A binder for the RapGH repressor of Eubacteriales faced a mixed chemical problem. The site combined leucines and aromatic rings, which favor a nonpolar partner, with lysines, carboxylates and exposed backbone, which need polar partners once water is displaced.

The target, possibly one domain of the full protein: MDDATLAVVIGDNIRKYRERANLTQGQLAEQAGVGTAFISRVERGEKMMKLKTLYAIADALQVGFDALVYQEHHNVSSQNIIKMLSNKSPEFISGVEQLVRVCIDQFDKEDL

The starting minibinder, 91 residues long: SSKEEKLIQEALDLAIEGASGESKESAREAAKQIADIAKQMRSEKNKRILTNLIGPVFLRALLNNGDDDDDDDDDYNDDDYYFYHYVKEIQ

In silico complex, binder last:
Amino acid sequence: MDDATLAVVIGDNIRKYRERANLTQGQLAEQAGVGTAFISRVERGEKMMKLKTLYAIADALQVGFDALVYQEHHNVSSQNIIKMLSNKSPEFISGVEQLVRVCIDQFDKEDL
Amino acid sequence: SSKEEKLIQEALDLAIEGASGESKESAREAAKQIADIAKQMRSEKNKRILTNLIGPVFLRALLNNGDDDDDDDDDYNDDDYYFYHYVKEIQ
């Protein structure tokens, strides 16, 4: 993995956790002590940052370094889905499977 | 596994020693040893645990080396490189 690829991974994760926290880029920038334009560039994967800046963003988002720098895989998301389904009825699980099929079909069509 | 649990304990001891040290070189050496341990991990969970140990050790080494009032948030130096090198290697 090169630096350009890692910058994209970090940017995607920062955007993901920022949106989950219902923060604007400006609000995250304020909490992390950086400029809003910097957050925008980082989220687009245009820059690598100093480690202290990465720590400040991680702290503002209330996540660890692993959440920002680790490339997310289907296995992590699949484990969460499995956990969510572990106490559900067979009828509920069947409904979730149908929703997943619809989403897959929509995503494949929208790539064009 | 019991082997990976022992390796995590070794990594934790190294992180504590690196964080207690007074020199950047001591913290870098601890972080390099933890990175070598992380390469032996098969568990994704354990790799993430070690990533969360290594980052603060490198950061403490960087903060101990003087004035950090630089406002240039998008430039990293050779010292930041070691953490990102570790991250690229474990993925």

All structures and binding outcomes here were predicted, with no affinity measurements behind them. Each step edited the best design so far, called the template, and was compared with it. At the start, the binder met the target through its third and fourth helices, the acidic loop between them, and its final residue.

## Step 1: D73T and I90A

With D73T and I90A, the binder was predicted to bind worse, and the template stayed. Loop residue D73 had rested against target F38, while I90 in helix 4 only grazed target Y70. The edits removed a charge and shortened a nonpolar side chain, but the variant could not be placed reliably, leaving the cause unknown.

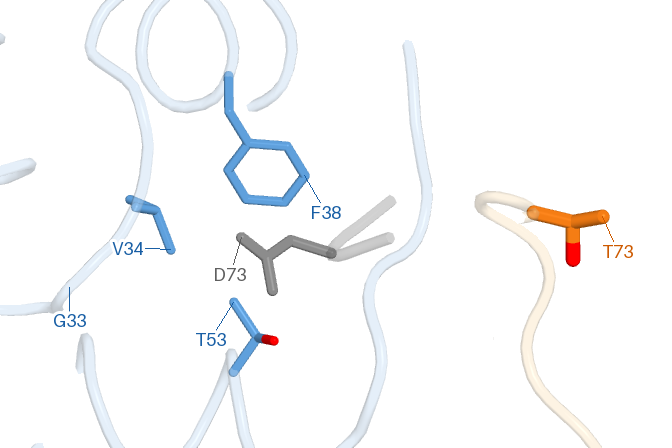
D73T overlaid on the template pose near target V34, F38 and T53, with the old side chain gray, the new one orange and target residues blue. These views use one predicted model apiece and draw its polar contacts as dashes; a bond that most other predictions lack is treated as absent in the text.

## Step 2: D72P

D72P left predicted binding unchanged and was not kept. The loop aspartate had hardly reached target K50, whereas proline leaned on target V34. Binder D73 gained a backbone hydrogen bond and D75 a salt bridge, both to target K47, yet these contacts brought no evident advantage.

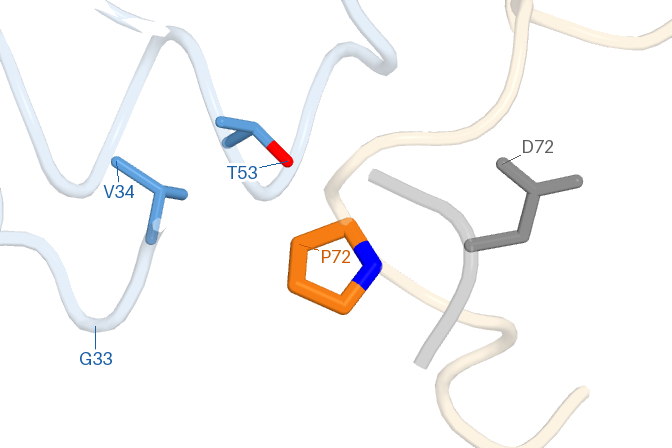
D72P near target G33, V34 and T53, with the old binder overlaid on the new pose.

## Step 3: A19L and Q91N

A19L with Q91N performed about as well as the template in silico, and neither was adopted. Position 19, in helix 1, stayed clear of the target. At the binder's end, the shorter asparagine retained contact with target M1 and hydrogen bonds to the V69 and Q71 backbone, trading contact with Y70 for a backbone hydrogen bond to H73.

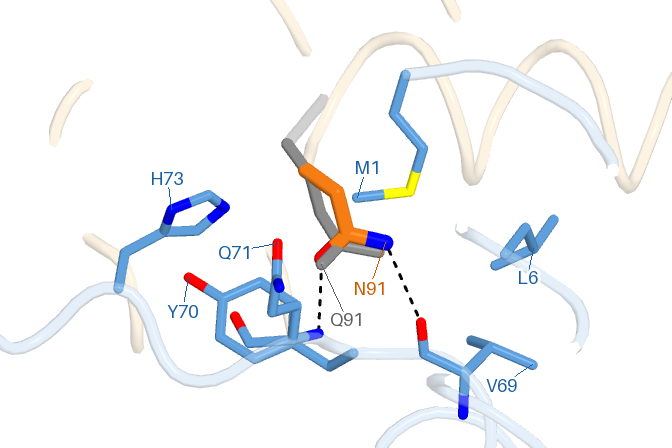
Q91N beside target M1, V69, Y70, Q71 and H73.

## Step 4: F83L and Q91Y

F83L and Q91Y made the binder less likely to bind, by the model, and were dropped. F83 in helix 4 had covered target L51 and F65, and Q91 had bonded to target backbone. Leucine may have underfilled the nonpolar patch, or tyrosine may have been a poor substitute for the amide; no dependable pose emerged to distinguish these explanations.

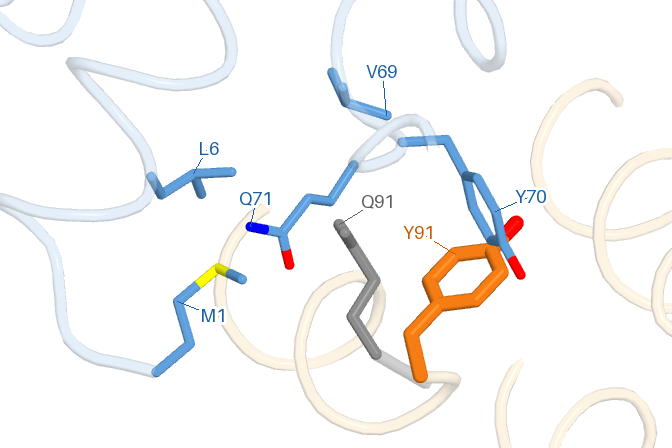
Q91Y overlaid on the template pose near target M1, V69, Y70 and Q71.

## Step 5: E44V

Predicted binding held level after E44V, so the template stood. Valine gave up the hydrogen bond from this helix 3 position to target Y70, while binder Y84 picked up contact with target I10. The lost bond was probably worth little, as is common where water competes.

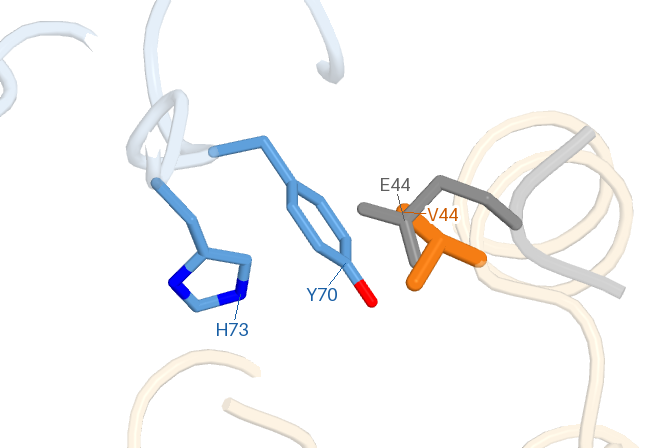
E44V near target Y70 and H73.

## Step 6: G55L and D74Q

The G55L, D74Q variant underperformed in silico and was discarded. G55 in helix 3 had lain just within reach of target L51 and F65, and loop residue D74 had formed a salt bridge with target K47. Crowding by leucine and loss of the charge were both plausible causes, but the variant's position was too uncertain to tell.

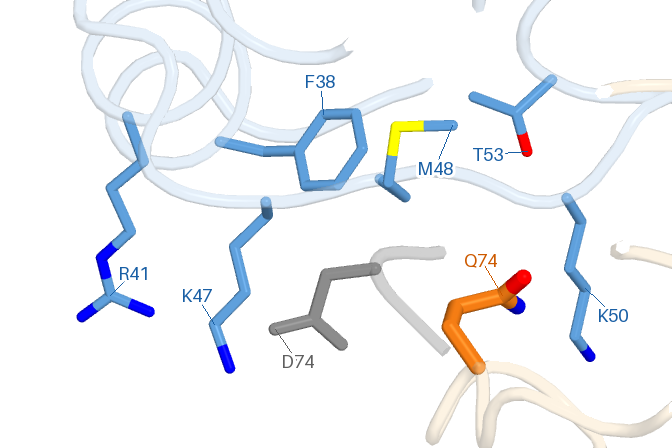
D74Q overlaid on the template pose near target F38, R41, K47 and K50.

## Step 7: T51I

T51I was predicted to bind more tightly and became the template. In helix 3, threonine had only brushed target F65, D66 and V69. Isoleucine settled against F65, D66 and Y70, although binder V87 lost contact with target L6. Replacing a hydroxyl with a larger hydrocarbon group probably filled the space near the aromatic rings better.

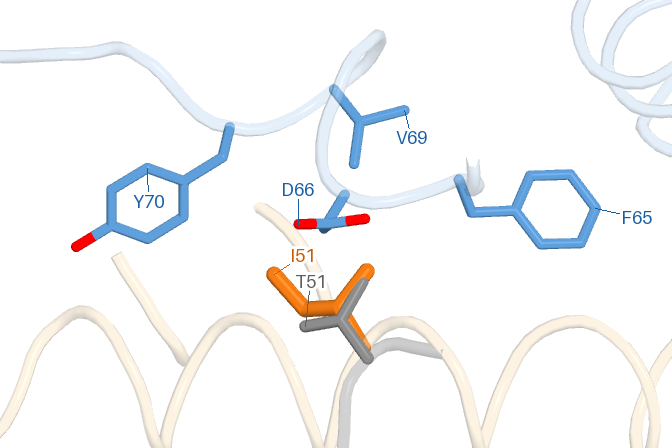
T51I among target F65, D66, V69 and Y70.

## Step 8: F58L and D72P

Together, F58L and D72P improved predicted binding, and both were carried forward. Position 58 in helix 3 only skimmed target L51 with either side chain. Proline replaced a backbone hydrogen bond to target K50 with one to T53 and again met V34. Binder L63 reached target K52, D73 bonded through its backbone to target K47, and the salt bridge to K47 passed from D74 to D75.

Proline may have steadied the loop, but alone it had made no difference on the earlier template, and F58L was never tried separately. The credit therefore belonged to the pair.

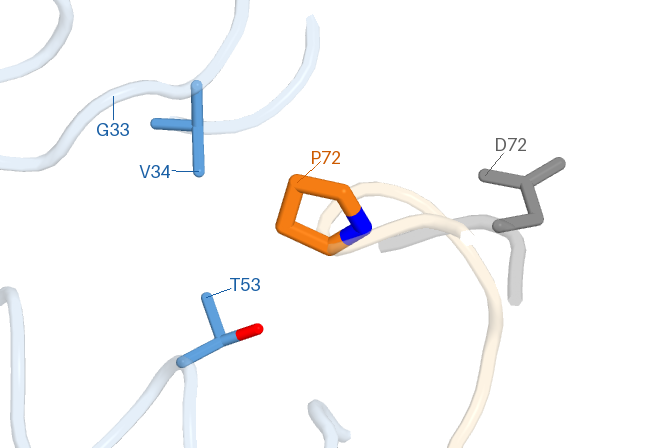
D72P near target G33, V34 and T53, with the old binder overlaid on the new pose.

## Step 9: I51L

With I51L, the binder was predicted to bind more weakly, so isoleucine stayed. Leucine still touched target Y70 but lost F65 and D66. The two side chains are isomers, which suggested that shape mattered as well as nonpolar bulk: isoleucine branches nearer the backbone, as threonine does, while offering more hydrocarbon than threonine.

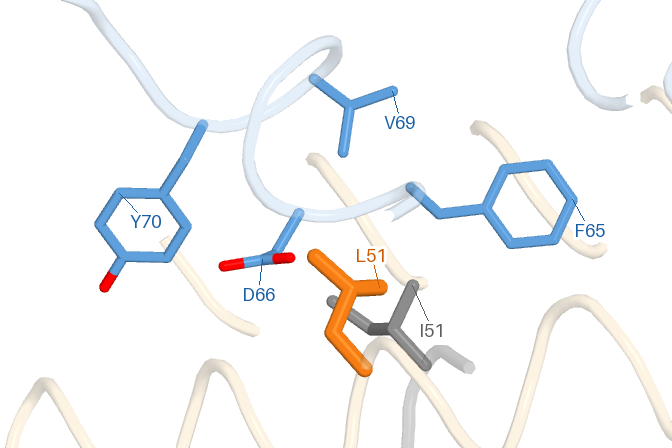
I51L among target F65, D66, V69 and Y70.

## Step 10: P56E and D75E

P56E with D75E outperformed the template in silico and replaced it. Both positions loosened their contacts: E56 made less contact with target F65 than proline had, and E75 lost the salt bridge to target K47. Meanwhile, binder D73 reached target V34, and D74 paired with target K50. Removing proline may have relaxed helix 3, or the loop may have seated better, but neither edit was tested alone.

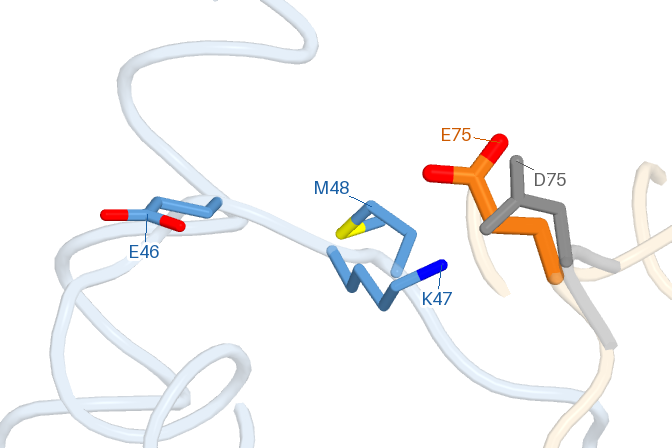
D75E near target E46, K47 and M48.

## Step 11: Q91N

On its own, Q91N made no difference to predicted binding, and glutamine remained. Asparagine preserved the contacts with target M1 and Y70 and the bonds to the V69 and Q71 backbone, adding a backbone hydrogen bond to H73. Either amide apparently served here.

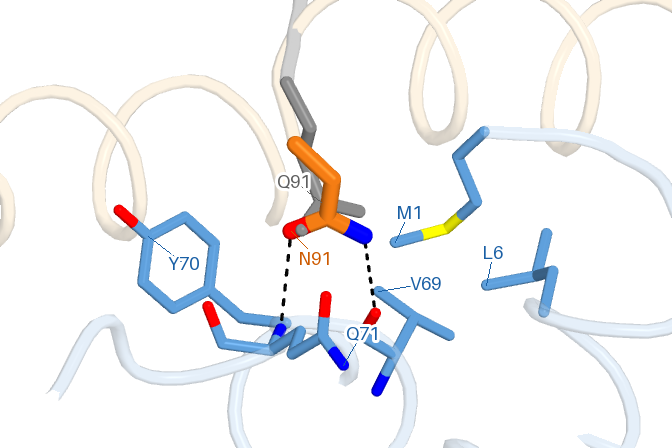
Q91N beside target M1, V69, Y70 and Q71.

## Step 12: L63I and Q91N

The L63I, Q91N variant was about as likely to bind as the template, by the model, and was set aside. In helix 3, isoleucine lost leucine's contact with target K52. N91 kept the terminal hydrogen bonds, lay closer against target Q71 and reached H73. The K52 contact seemed dispensable, unless those gains masked its loss.

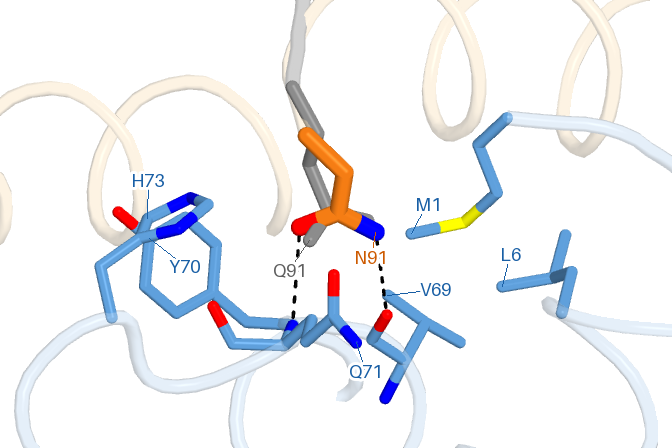
Q91N beside target M1, Y70, Q71 and H73.

## Step 13: K3R and Q91N

K3R with Q91N also left predicted binding unchanged, and the template was retained. Position 3 in helix 1 had no lasting target contact with either basic residue, and N91 reproduced glutamine's contacts. The binder's own K47 met target Y70, while its D74 lost the salt bridge to target K50.

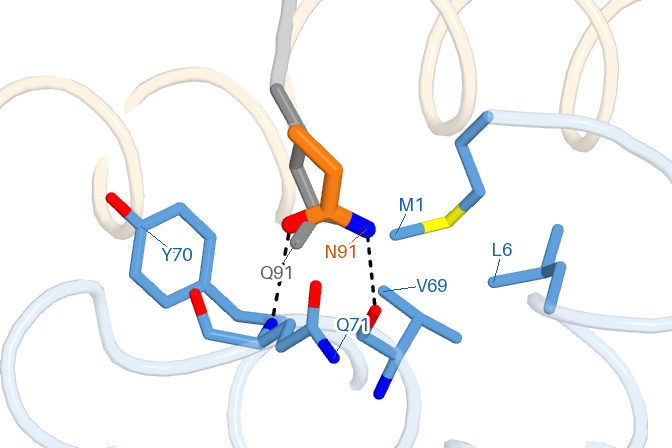
Q91N near target M1, L6, V69 and Q71.

## Step 14: E56D

E56D was predicted to bind neither better nor worse and was not kept. Both acids made only glancing contact with target F65, and binder E44 slipped away from target H73. Side-chain length seemed to matter little at this marginal position.

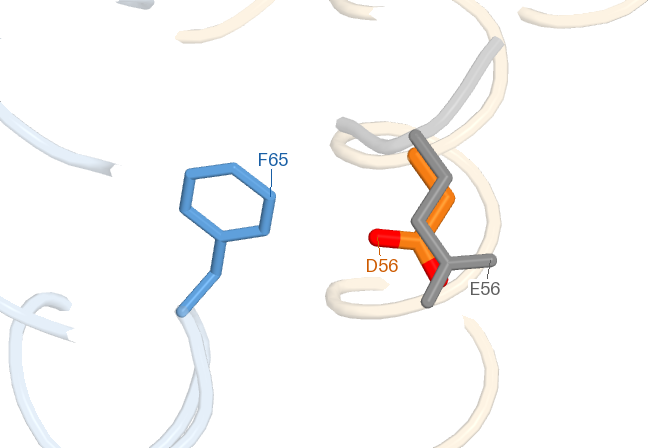
E56D near target F65.

## Step 15: R48D and E75L

R48D and E75L sharply reduced predicted binding and were rejected. R48 in helix 3 had lain against target Y70 and formed a salt bridge with target D66. Aspartate instead put a negative charge beside D66, despite gaining a hydrogen bond to target H73. L75 lost glutamate's faint contacts, and binder D73 and D74 let go of target V34 and K50, respectively. Charge repulsion was the likeliest explanation, although the loop edit could have contributed.

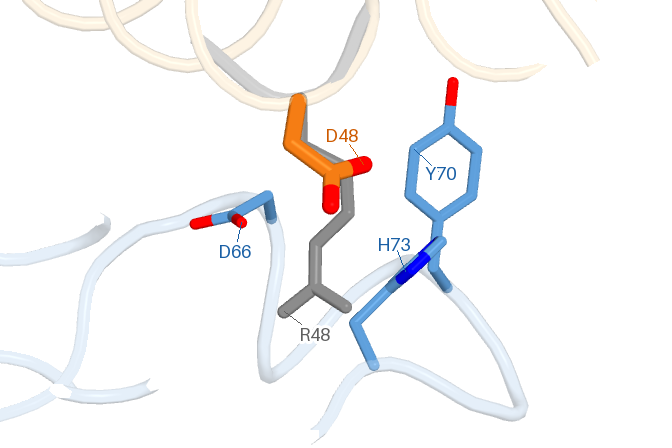
R48D near target D66, Y70 and H73, with the old binder overlaid on the new pose.

## Step 16: D70Q and Y76F

D70Q with Y76F matched the template in silico, and neither was adopted. In the loop, glutamine gave up the salt bridge to target K50. Phenylalanine lost tyrosine's hydrogen bond to target D3 but stayed against M48 and reached K50. Neither polar contact appeared essential, though the added ring contact may have compensated.

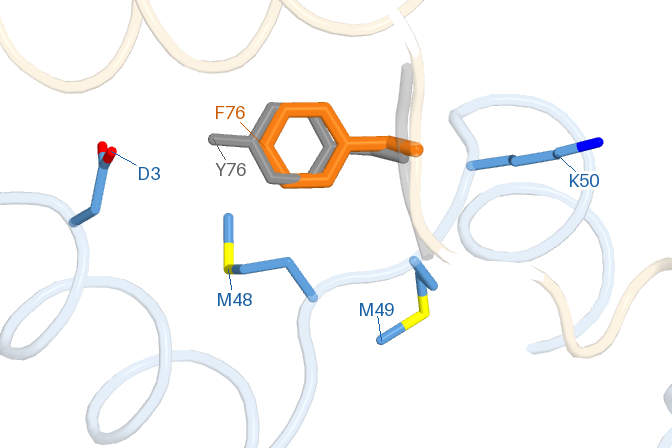
Y76F near target D3, M48, M49 and K50.

## The resulting design

The best design came from step 10 and carried T51I, P56E, F58L, D72P and D75E. It was predicted to bind far better than the start, with a confidently modelled interface.

Its sequence: SSKEEKLIQEALDLAIEGASGESKESAREAAKQIADIAKQMRSEKNKRILINLIGEVLLRALLNNGDDDDDPDDEYNDDDYYFYHYVKEIQ

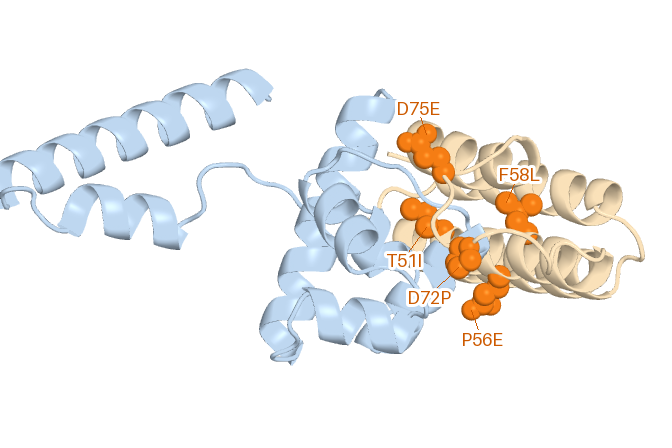
The final complex, with the target pale blue, the binder pale orange and side chains that differ from the start as orange spheres.

## What the target wanted

The predictions favored a nonpolar core. Binder L59, L62 and F83 covered target L51, with F83 also reaching F65, while Y84 and V87 met target L6. The clearest single preference was isoleucine at binder position 51, beside target D66 and Y70, over either threonine or leucine.

Around that core, the favored design placed R48 and N52 against target D66, K88 against target D3, and an acidic loop containing P72 near target K50. Binder N52, D80, Y84 and Q91 hydrogen-bonded to target backbone, and asparagine served equally at 91. Several of these positions were never edited, so their importance was inferred from the structure alone.

The predictions argued most strongly against the pair of edits that put an acid at binder position 48, facing target D66. They also disfavored D73T with I90A, F83L with Q91Y, and G55L with D74Q, without isolating a culprit. Extra peripheral hydrogen bonds did not reliably improve predicted binding; close nonpolar fit and compatible charge were the better guides.